The target is filamentous hemagglutinin.

Target sequence: MQTKVDVAVMIGSGVPASLRAAGQSVCWVVLLNGERRGTAFSSREEAQECKAAWLAQLNAEAPDSLH

Starting minibinder sequence: QIRLLEEGANVIILPPDHEHPNEYVVQVYTILVDKTRKARRYLRLLRLYGRIAAVYPMYVVVRVRVSRKVLPRIIDELIEIANQ

This is the structural model for those sequences.
Amino acid sequence: MQTKVDVAVMIGSGVPASLRAAGQSVCWVVLLNGERRGTAFSSREEAQECKAAWLAQLNAEAPDSLH
Amino acid sequence: QIRLLEEGANVIILPPDHEHPNEYVVQVYTILVDKTRKARRYLRLLRLYGRIAAVYPMYVVVRVRVSRKVLPRIIDELIEIANQ
């Protein structure tokens, strides 16, 4: 089974209230197979780091990648 | 896509897929702005950047492919509409 990890941008009412209160109308989220995992990030860089951590963990667990 | 509607997002920007590695997909979910001035403003904006790929009756989803180069400008304009 292959797990797809993506970073998506959300704008508008999906942005958490705490970020909107800080003046931010955009956030970044990580999707595993189209499902949101974890918190919304205030920067693309944070979401990309989260994606990279997910990919590293998934690649270490994949049978084909162990060889 | 539908799962992000459950979180109340008006606009979602997806990263490039394998078939279109240099294009982002901008999706507008108008279930919260259905038949309103915002929905029309989103459509007008996105048509400047590409073809509308899909419209679903229940919650009007508009998809437009945009290049990485124009993405920051599109994000700024989408935020402006969202804040109305």
């Amino acid at each position: 089974m292959q797990t797809k990890v993506d970073v998506a941008v959300m704008i508008g009412s999906g942005v958490p209230a705490s970020l909107r209160a800080a003046g931010q109308s955009v956030c970044w989220v990580v999707l595993l197979n189209g499902e949101r995992r974890g918190t919304a990030f205030s920067s693309r860089e944070e979401a990309q780091e989260c994606k990279a951590a997910w990919l590293a963990q998934l690649n270490a667990e994949a049978p084909d990648s162990l060889h | 896509q539908i799962r992000l509607l459950e979180e109340g997002a008006n606009v979602i920007i997806l990263p490039p897929d394998h078939e279109h590695p240099n294009e982002y997909v901008v999706q507008v979910y108008t279930i919260l702005v259905d038949k309103t001035r915002k929905a029309r403003r989103y459509l007008r904006l996105l048509r400047l950047y590409g073809r509308i790929a899909a419209v679903y009756p229940m919650y009007v989803v508009v998809r437009v492919r945009v290049s990485r180069k124009v993405l920051p400008r599109i994000i700024d304009e989408l935020i402006e509409i969202a804040n109305q």

All structures and binding changes here are computed predictions rather than measurements.

## Variant 1: Ile79Val

Binder Ile79, in helix 3, rests against target Ile11 and Val26. Is there any binding penalty from Ile79Val?

None; predicted binding improves, and this variant becomes the parent sequence. Val79 only grazes target Ile11 and Ser25. A shorter side chain may let the helix settle more comfortably, though the contacts alone do not explain the gain.

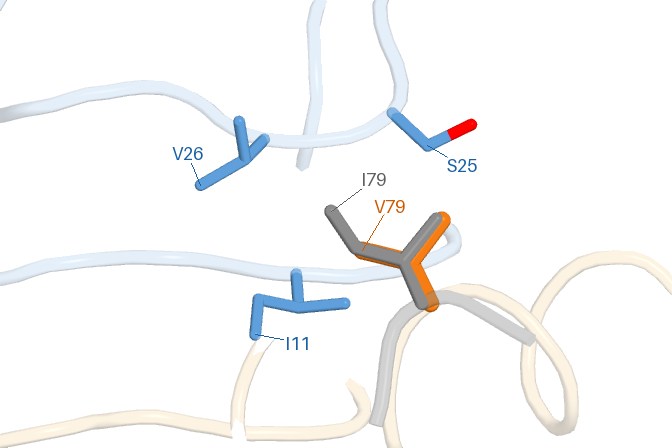
Ile79Val, with the old side chain in gray, the new one in orange, and target Ile11, Ser25 and Val26 in blue. Only one of the repeated predictions is pictured each time, with dashes for its possible hydrogen bonds; the text counts only contacts that most of the models share.

## Variant 2: Ile75Val + Asn83Leu

In helix 3, binder Ile75 brushes target Ile11, and binder Asn83 hydrogen-bonds to target Ser25. Does Ile75Val + Asn83Leu make a weaker binder?

Not weaker, just about equivalent in the prediction, so the parent sequence stays. Val75 lightly contacts target Ile11 and Val26, while Leu83 grazes target Ser25 without the hydrogen bond. Binder Asn10 gains packing against target Gly12, and binder Val11 loses its packing against target Ile11. These changes may offset one another.

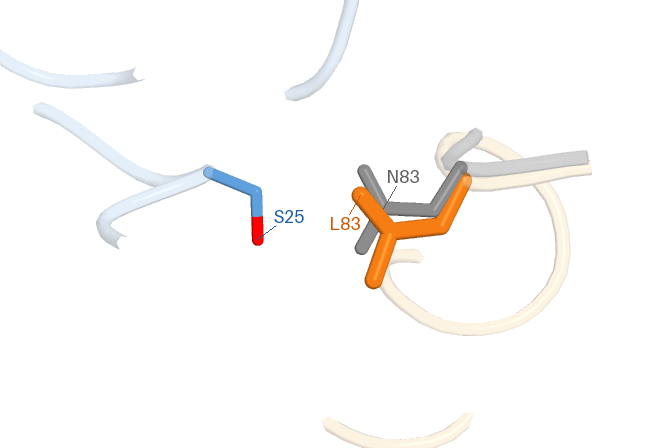
Asn83Leu beside target Ser25.

## Variant 3: Ile12Tyr

Binder Ile12, in strand 1, lies against target Met10. If the binder carried Ile12Tyr, would binding get stronger?

No, it is predicted to weaken. Tyr12 reaches target Met10 and Val29, and binder Asn10 gains a hydrogen bond to the backbone of target Gly14. However, binder Gly8 loses its bonds to target Ser13 and Gly14, suggesting that accommodating the ring disturbs the nearby loop.

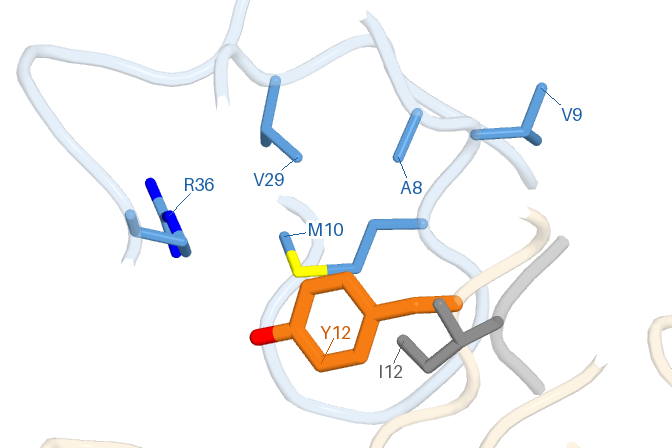
Ile12Tyr with target Ala8, Val9, Met10, Val29 and Arg36.

## Variant 4: Gln1Ser + Asn10Asp

Binder Gln1 has no lasting contact with the target, while Asn10, in strand 1, skims target Ile11 and Ser13. Does Gln1Ser + Asn10Asp carry a penalty?

No, it brings a large predicted bonus, and both mutations enter the parent sequence. Asp10 makes a backbone hydrogen bond with target Ile11, fits against Gly12 and hydrogen-bonds to Ser13. Binder Ser1 remains unengaged. A short hydrogen-bond acceptor plausibly suits this glycine and serine loop, although the two mutations are not tested separately.

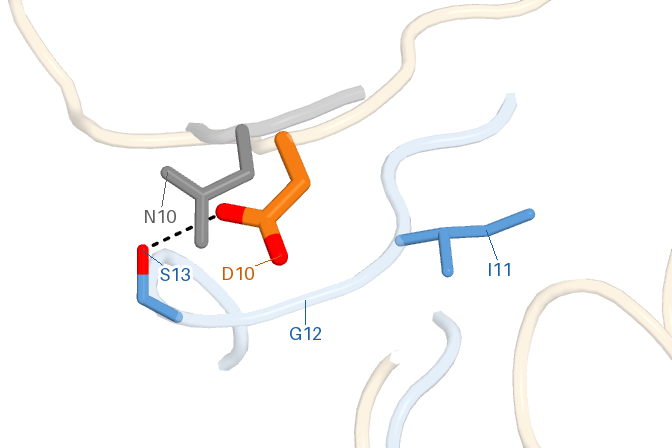
Asn10Asp with target Ile11, Gly12 and Ser13.

## Variant 5: Val11Gly

Binder Val11, in strand 1, shares a backbone hydrogen bond with target Ile11. Might Val11Gly make this a weaker binder?

Yes, a far weaker one by prediction. The binder can no longer be placed reliably on the target, so its new contacts are unknown. Valine favors an extended strand, whereas flexible glycine probably fails to hold the backbone ready for pairing.

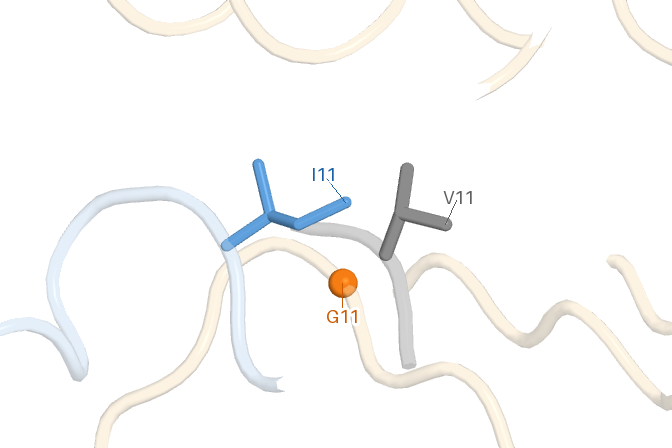
Val11Gly beside target Ile11.

## Variant 6: Pro15Met

Binder Pro15, in the loop after strand 1, sits against target Asp6. Would Pro15Met strengthen binding?

No, modelled binding falls sharply. Met15 meets target Leu31 instead, and the binder changes position. Binder Asp10 trades its backbone bond with target Ile11 and its packing against Gly12 for backbone bonds to Ser13. Proline's rigid ring may be what keeps the strand aligned.

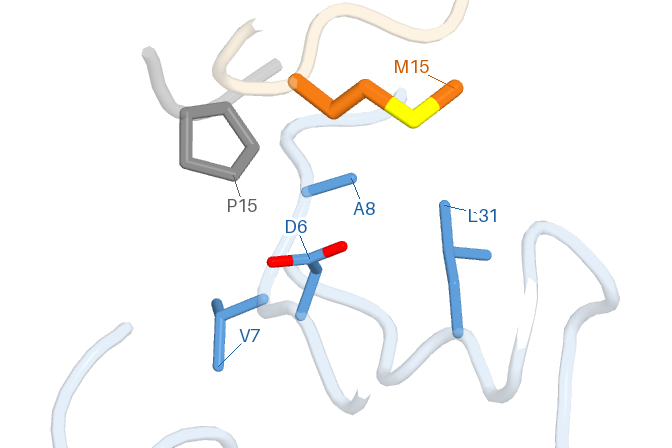
Pro15Met with target Asp6, Val7, Ala8 and Leu31.

## Variant 7: Pro15Lys

The parent sequence still has Pro15 against target Asp6. Is there any cost to Pro15Lys?

Yes, a heavy predicted cost. Despite its positive charge, Lys15 lies against target Leu31 rather than pairing with Asp6. The binder moves, and its Asp10, Ile12 and Leu14 form backbone bonds with target Ser13, Ile11 and Val9, respectively. Two different flexible replacements both alter the strand pairing, which points to the loss of proline as the cause.

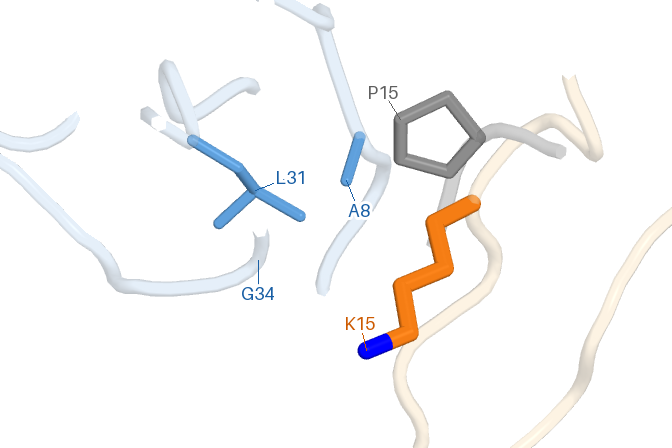
Pro15Lys with target Ala8, Leu31 and Gly34, the old binder overlaid on the new pose.

## Variant 8: Ile13Val

Binder Ile13, in strand 1, holds target Val9 through both a backbone hydrogen bond and packing. Does Ile13Val weaken the binder?

Yes, computed binding is weaker. Val13 keeps both interactions, so the contacts offer no clear explanation. Valine is one carbon smaller and may fill this hydrophobic spot less completely.

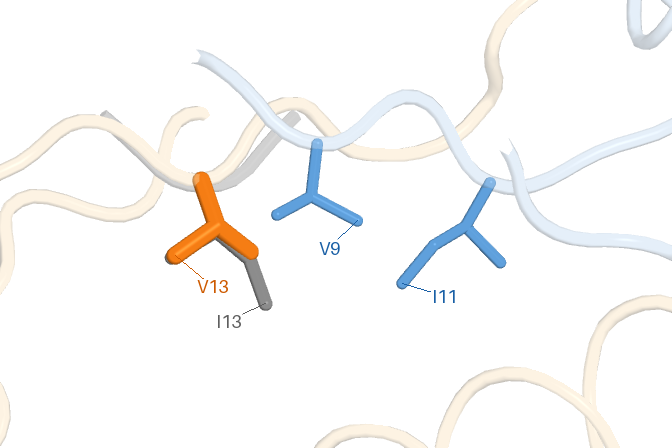
Ile13Val with target Val9 and Ile11.

## Variant 9: Val11Tyr

Binder Val11 pairs its backbone with that of target Ile11. If the binder carried Val11Tyr, would it bind more tightly?

No, it is expected to bind far more weakly, and no dependable bound arrangement emerges. The large ring may not fit where the strands meet. Together with the glycine result, this suggests a need for a compact, strand-favoring side chain.

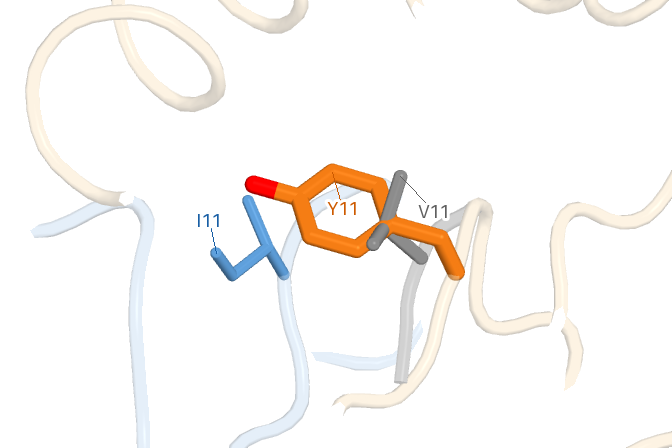
Val11Tyr beside target Ile11.

## Variant 10: Leu14Met + Leu78Tyr

Binder Leu14, in strand 1, brushes target Ala8 and Leu31, while binder Leu78, in helix 3, leans on target Ile11. Any penalty from Leu14Met + Leu78Tyr?

Yes, a large one is predicted. Met14 engages target Leu31 more fully and Tyr78 still meets target Ile11, so the contacts do not account for the drop. A bulkier, more polar tyrosine may suit that hydrophobic surface poorly, but either mutation could be responsible.

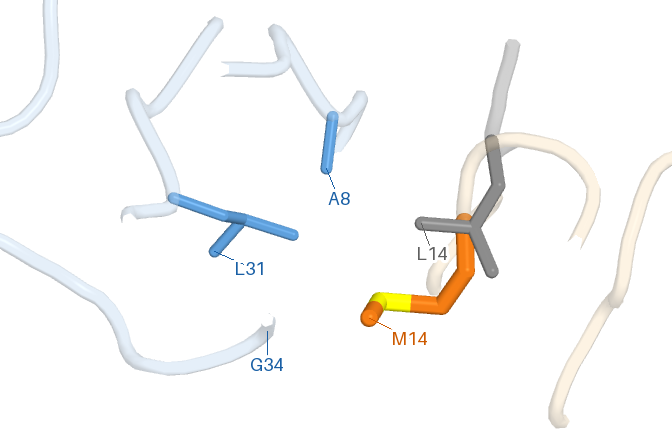
Leu14Met with target Ala8, Leu31 and Gly34.

## Variant 11: Asp10Val

Binder Asp10 hydrogen-bonds with target Ile11 and Ser13 and nestles against Gly12. Does Asp10Val leave the binder weaker?

Yes, much weaker in the model. Val10 rests on target Ser13 without those hydrogen bonds. The binder also repositions, with its Ile12 replacing its Ala9 against target Met10. A nonpolar side chain cannot accept a hydrogen bond from serine, which probably loosens this anchor.

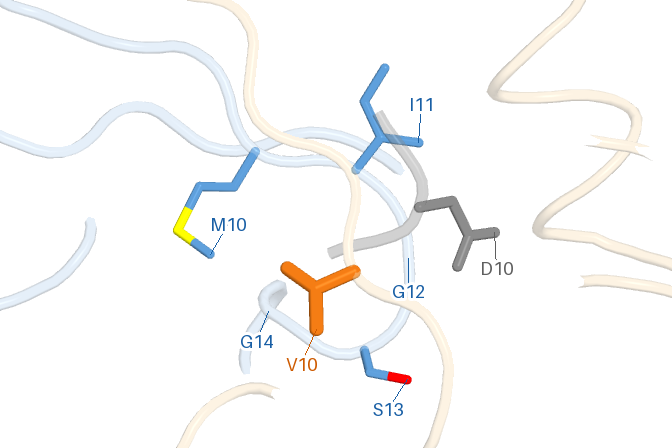
Asp10Val with target Met10 through Gly14.

## Variant 12: Val55Glu

Binder Val55, in strand 3, makes no consistent contact with the target. Would binding get stronger with Val55Glu?

No, predicted binding weakens instead. Glu55 also stays off the target, yet binder Val79 loses its packing against target Val26 while binder Ile75 gains contact with target Ile11. The effect is probably indirect, with the new charge perhaps unsettling the fold that positions helix 3.

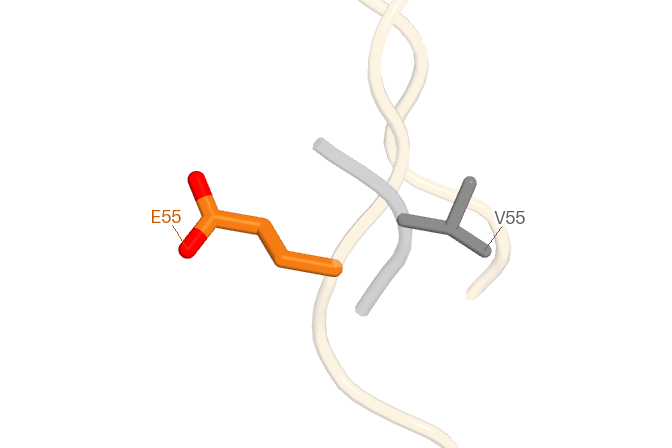
Val55Glu, with the old binder overlaid on the new pose and no target residue near enough to draw.

## Variant 13: Asp17Glu

Binder Asp17, in the loop after strand 1, has no regular partner on the target. Is there a binding penalty from Asp17Glu?

None; the prediction is a bonus, and the mutation joins the parent sequence. Glu17 forms a salt bridge with target Lys4, likely because the extra methylene carries the same negative charge farther. Binder Glu7 also gains packing against target Arg36, while binder Ala9 loses it against target Met10.

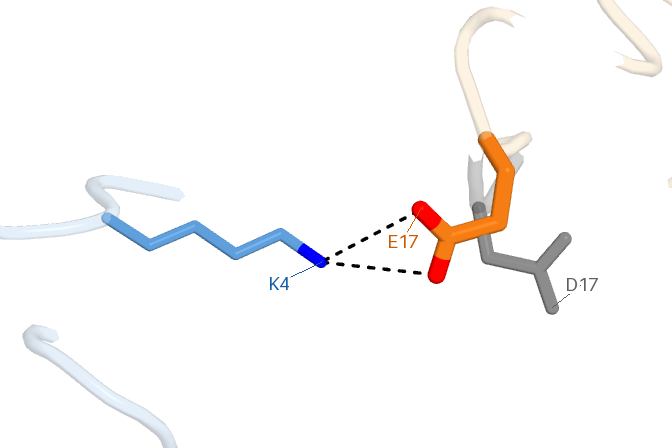
Asp17Glu beside target Lys4.

## Variant 14: Ile12Asp

In the current parent sequence, Ile12 makes only glancing contact with target Ala8 and Val9. Might Ile12Asp make a weaker binder?

Yes, the model rates it weaker. Asp12 grazes target Val9 and Met10. Binder Asp10 loses its bond to the backbone of target Ser13, and packing is lost at target Arg36 and Ser25. Aspartate is a poor strand former and an awkward neighbor for nonpolar groups. Since tyrosine also loses here, a medium-sized aliphatic residue seems preferred.

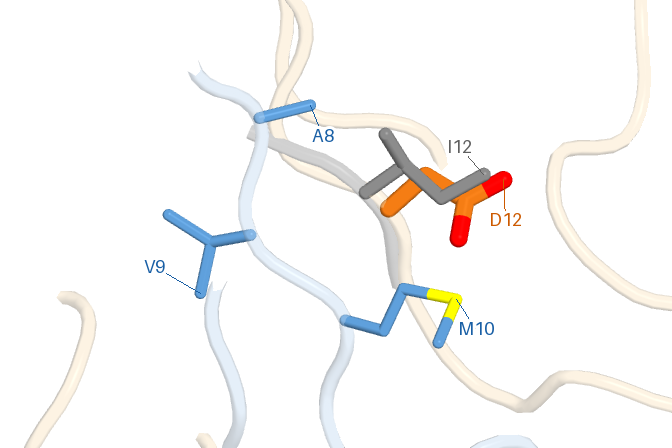
Ile12Asp with target Ala8, Val9 and Met10.

## Variant 15: Arg3His + Val79Lys

Binder Arg3, in helix 1, has no persistent target contact, while Val79 now sits against target Ser25 and Val26. If the binder carried Arg3His + Val79Lys, would binding strengthen?

No, computed binding weakens greatly. His3 finds no stable partner, and Lys79 retains only target Val26. Binder Asn83 loses its bond to the backbone of target Gly23, and binder Glu7 its packing against target Arg36. A long, charged lysine may fit poorly here, but this variant alone cannot separate the two effects.

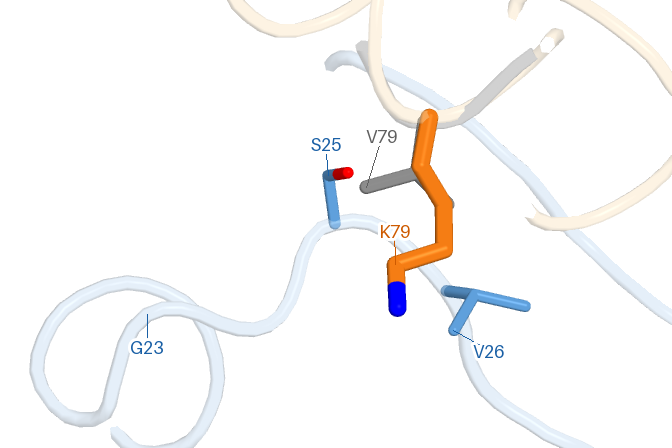
Val79Lys with target Gly23, Ser25 and Val26.

## Variant 16: Asp10Leu

Binder Asp10 engages target Ile11 and Gly12 and now bonds to both the backbone and side chain of Ser13. Does Asp10Leu come at a cost?

Yes, a steep one in predicted binding. Leu10 contacts target Met10 and Gly14 but makes none of aspartate's hydrogen bonds. Binder Gly8 loses its bond to target Ser13, and binder Glu7 its salt bridge with target Arg36. Hydrophobic contact apparently cannot replace the polar network.

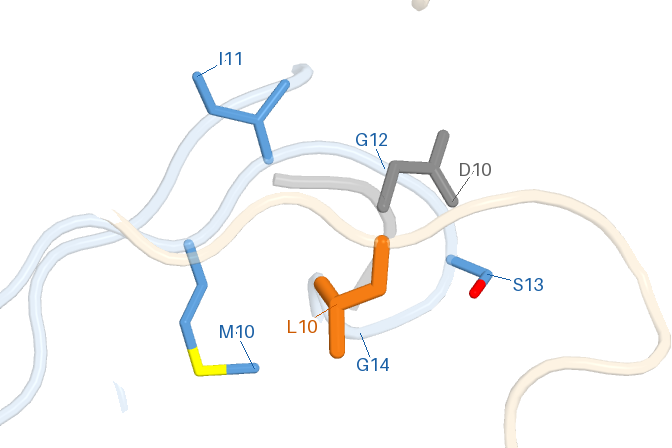
Asp10Leu with target Met10 through Gly14.

## Variant 17: Asp10Tyr

Binder Asp10 still grips the target from Ile11 to Ser13. Is the binder weaker with Asp10Tyr?

Yes, it is predicted to be far weaker. Tyr10 spreads over target Met10, Gly12 and Gly14, the binder is displaced, and its Glu7 parts from target Arg36. Tyrosine can hydrogen-bond, but its hydroxyl probably sits too far out to stand in for aspartate.

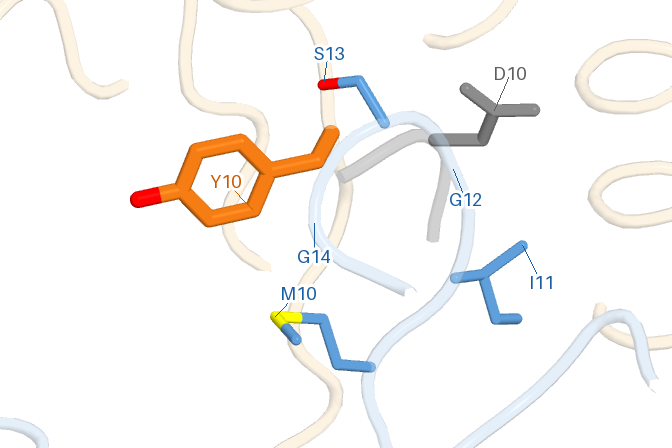
Asp10Tyr with target Met10 through Gly14.

## Variant 18: Arg3His

Binder Arg3 lacks a stable target partner in the parent sequence. Would Arg3His alone strengthen binding?

No, modelled binding weakens. His3 touches target Gly34 and hydrogen-bonds to its backbone, but binder Asp10 and Asn83 lose their bonds to the backbones of target Ser13 and Gly23, respectively. Those losses may outweigh the new contact. The drop is smaller than with Arg3His + Val79Lys, suggesting that the lysine adds harm of its own.

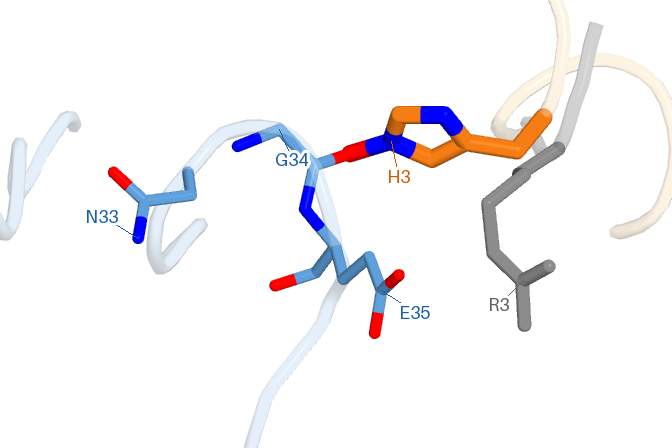
Arg3His with target Asn33, Gly34 and Glu35.

## What this target wants from a binder

The best design is variant 13, which carries Gln1Ser + Asn10Asp + Asp17Glu + Ile79Val. It is predicted to bind far better than the start, and its interface is modelled with confidence.

Final sequence: SIRLLEEGADVIILPPEHEHPNEYVVQVYTILVDKTRKARRYLRLLRLYGRIAAVYPMYVVVRVRVSRKVLPRIIDELVEIANQ

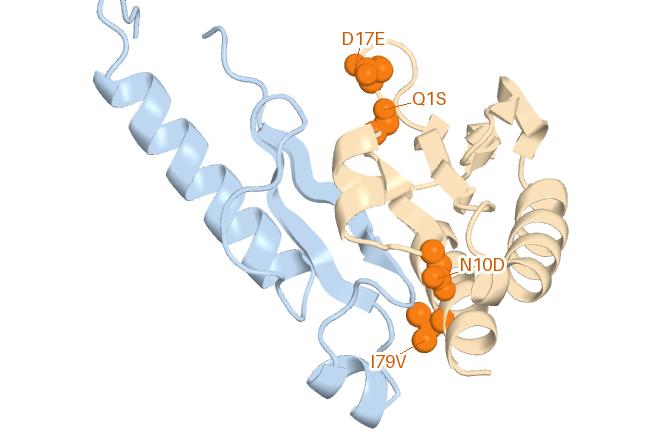
The final complex, with the target in pale blue, the binder in pale orange, and side chains that differ from the start as orange spheres.

The predictions favor a binder whose strand 1 pairs with target Val9 and Ile11. On the binder, that calls for compact valine at position 11 and isoleucine at 12 and 13. Short, polar Asp10 anchors one end at target Gly12 and Ser13, helped by binder Gly8 and Lys35, while binder Pro15 appears to keep the other end aligned.

Beside the strand, they favor aliphatic side chains on helix 3: binder Ile75 against target Val9, binder Leu78 against target Ile11, and the small binder Val79 against target Ser25 and Val26. Binder Asn83 adds hydrogen bonds to target Gly23 and Ser25, though it seems replaceable. At the edges, binder Glu7 and Glu17 supply negative charges with enough reach for target Arg36 and Lys4, respectively.

The predictions disfavor nonpolar or aromatic residues at binder position 10, glycine or tyrosine at 11, tyrosine or aspartate at 12, a shorter side chain at 13, and flexible replacements for Pro15. They also count against histidine at 3, glutamate at 55, Leu14Met + Leu78Tyr together, and probably lysine at 79. In these models, a new contact helps most when it leaves the strand pairing and the hydrogen bonds around target Ser13 intact.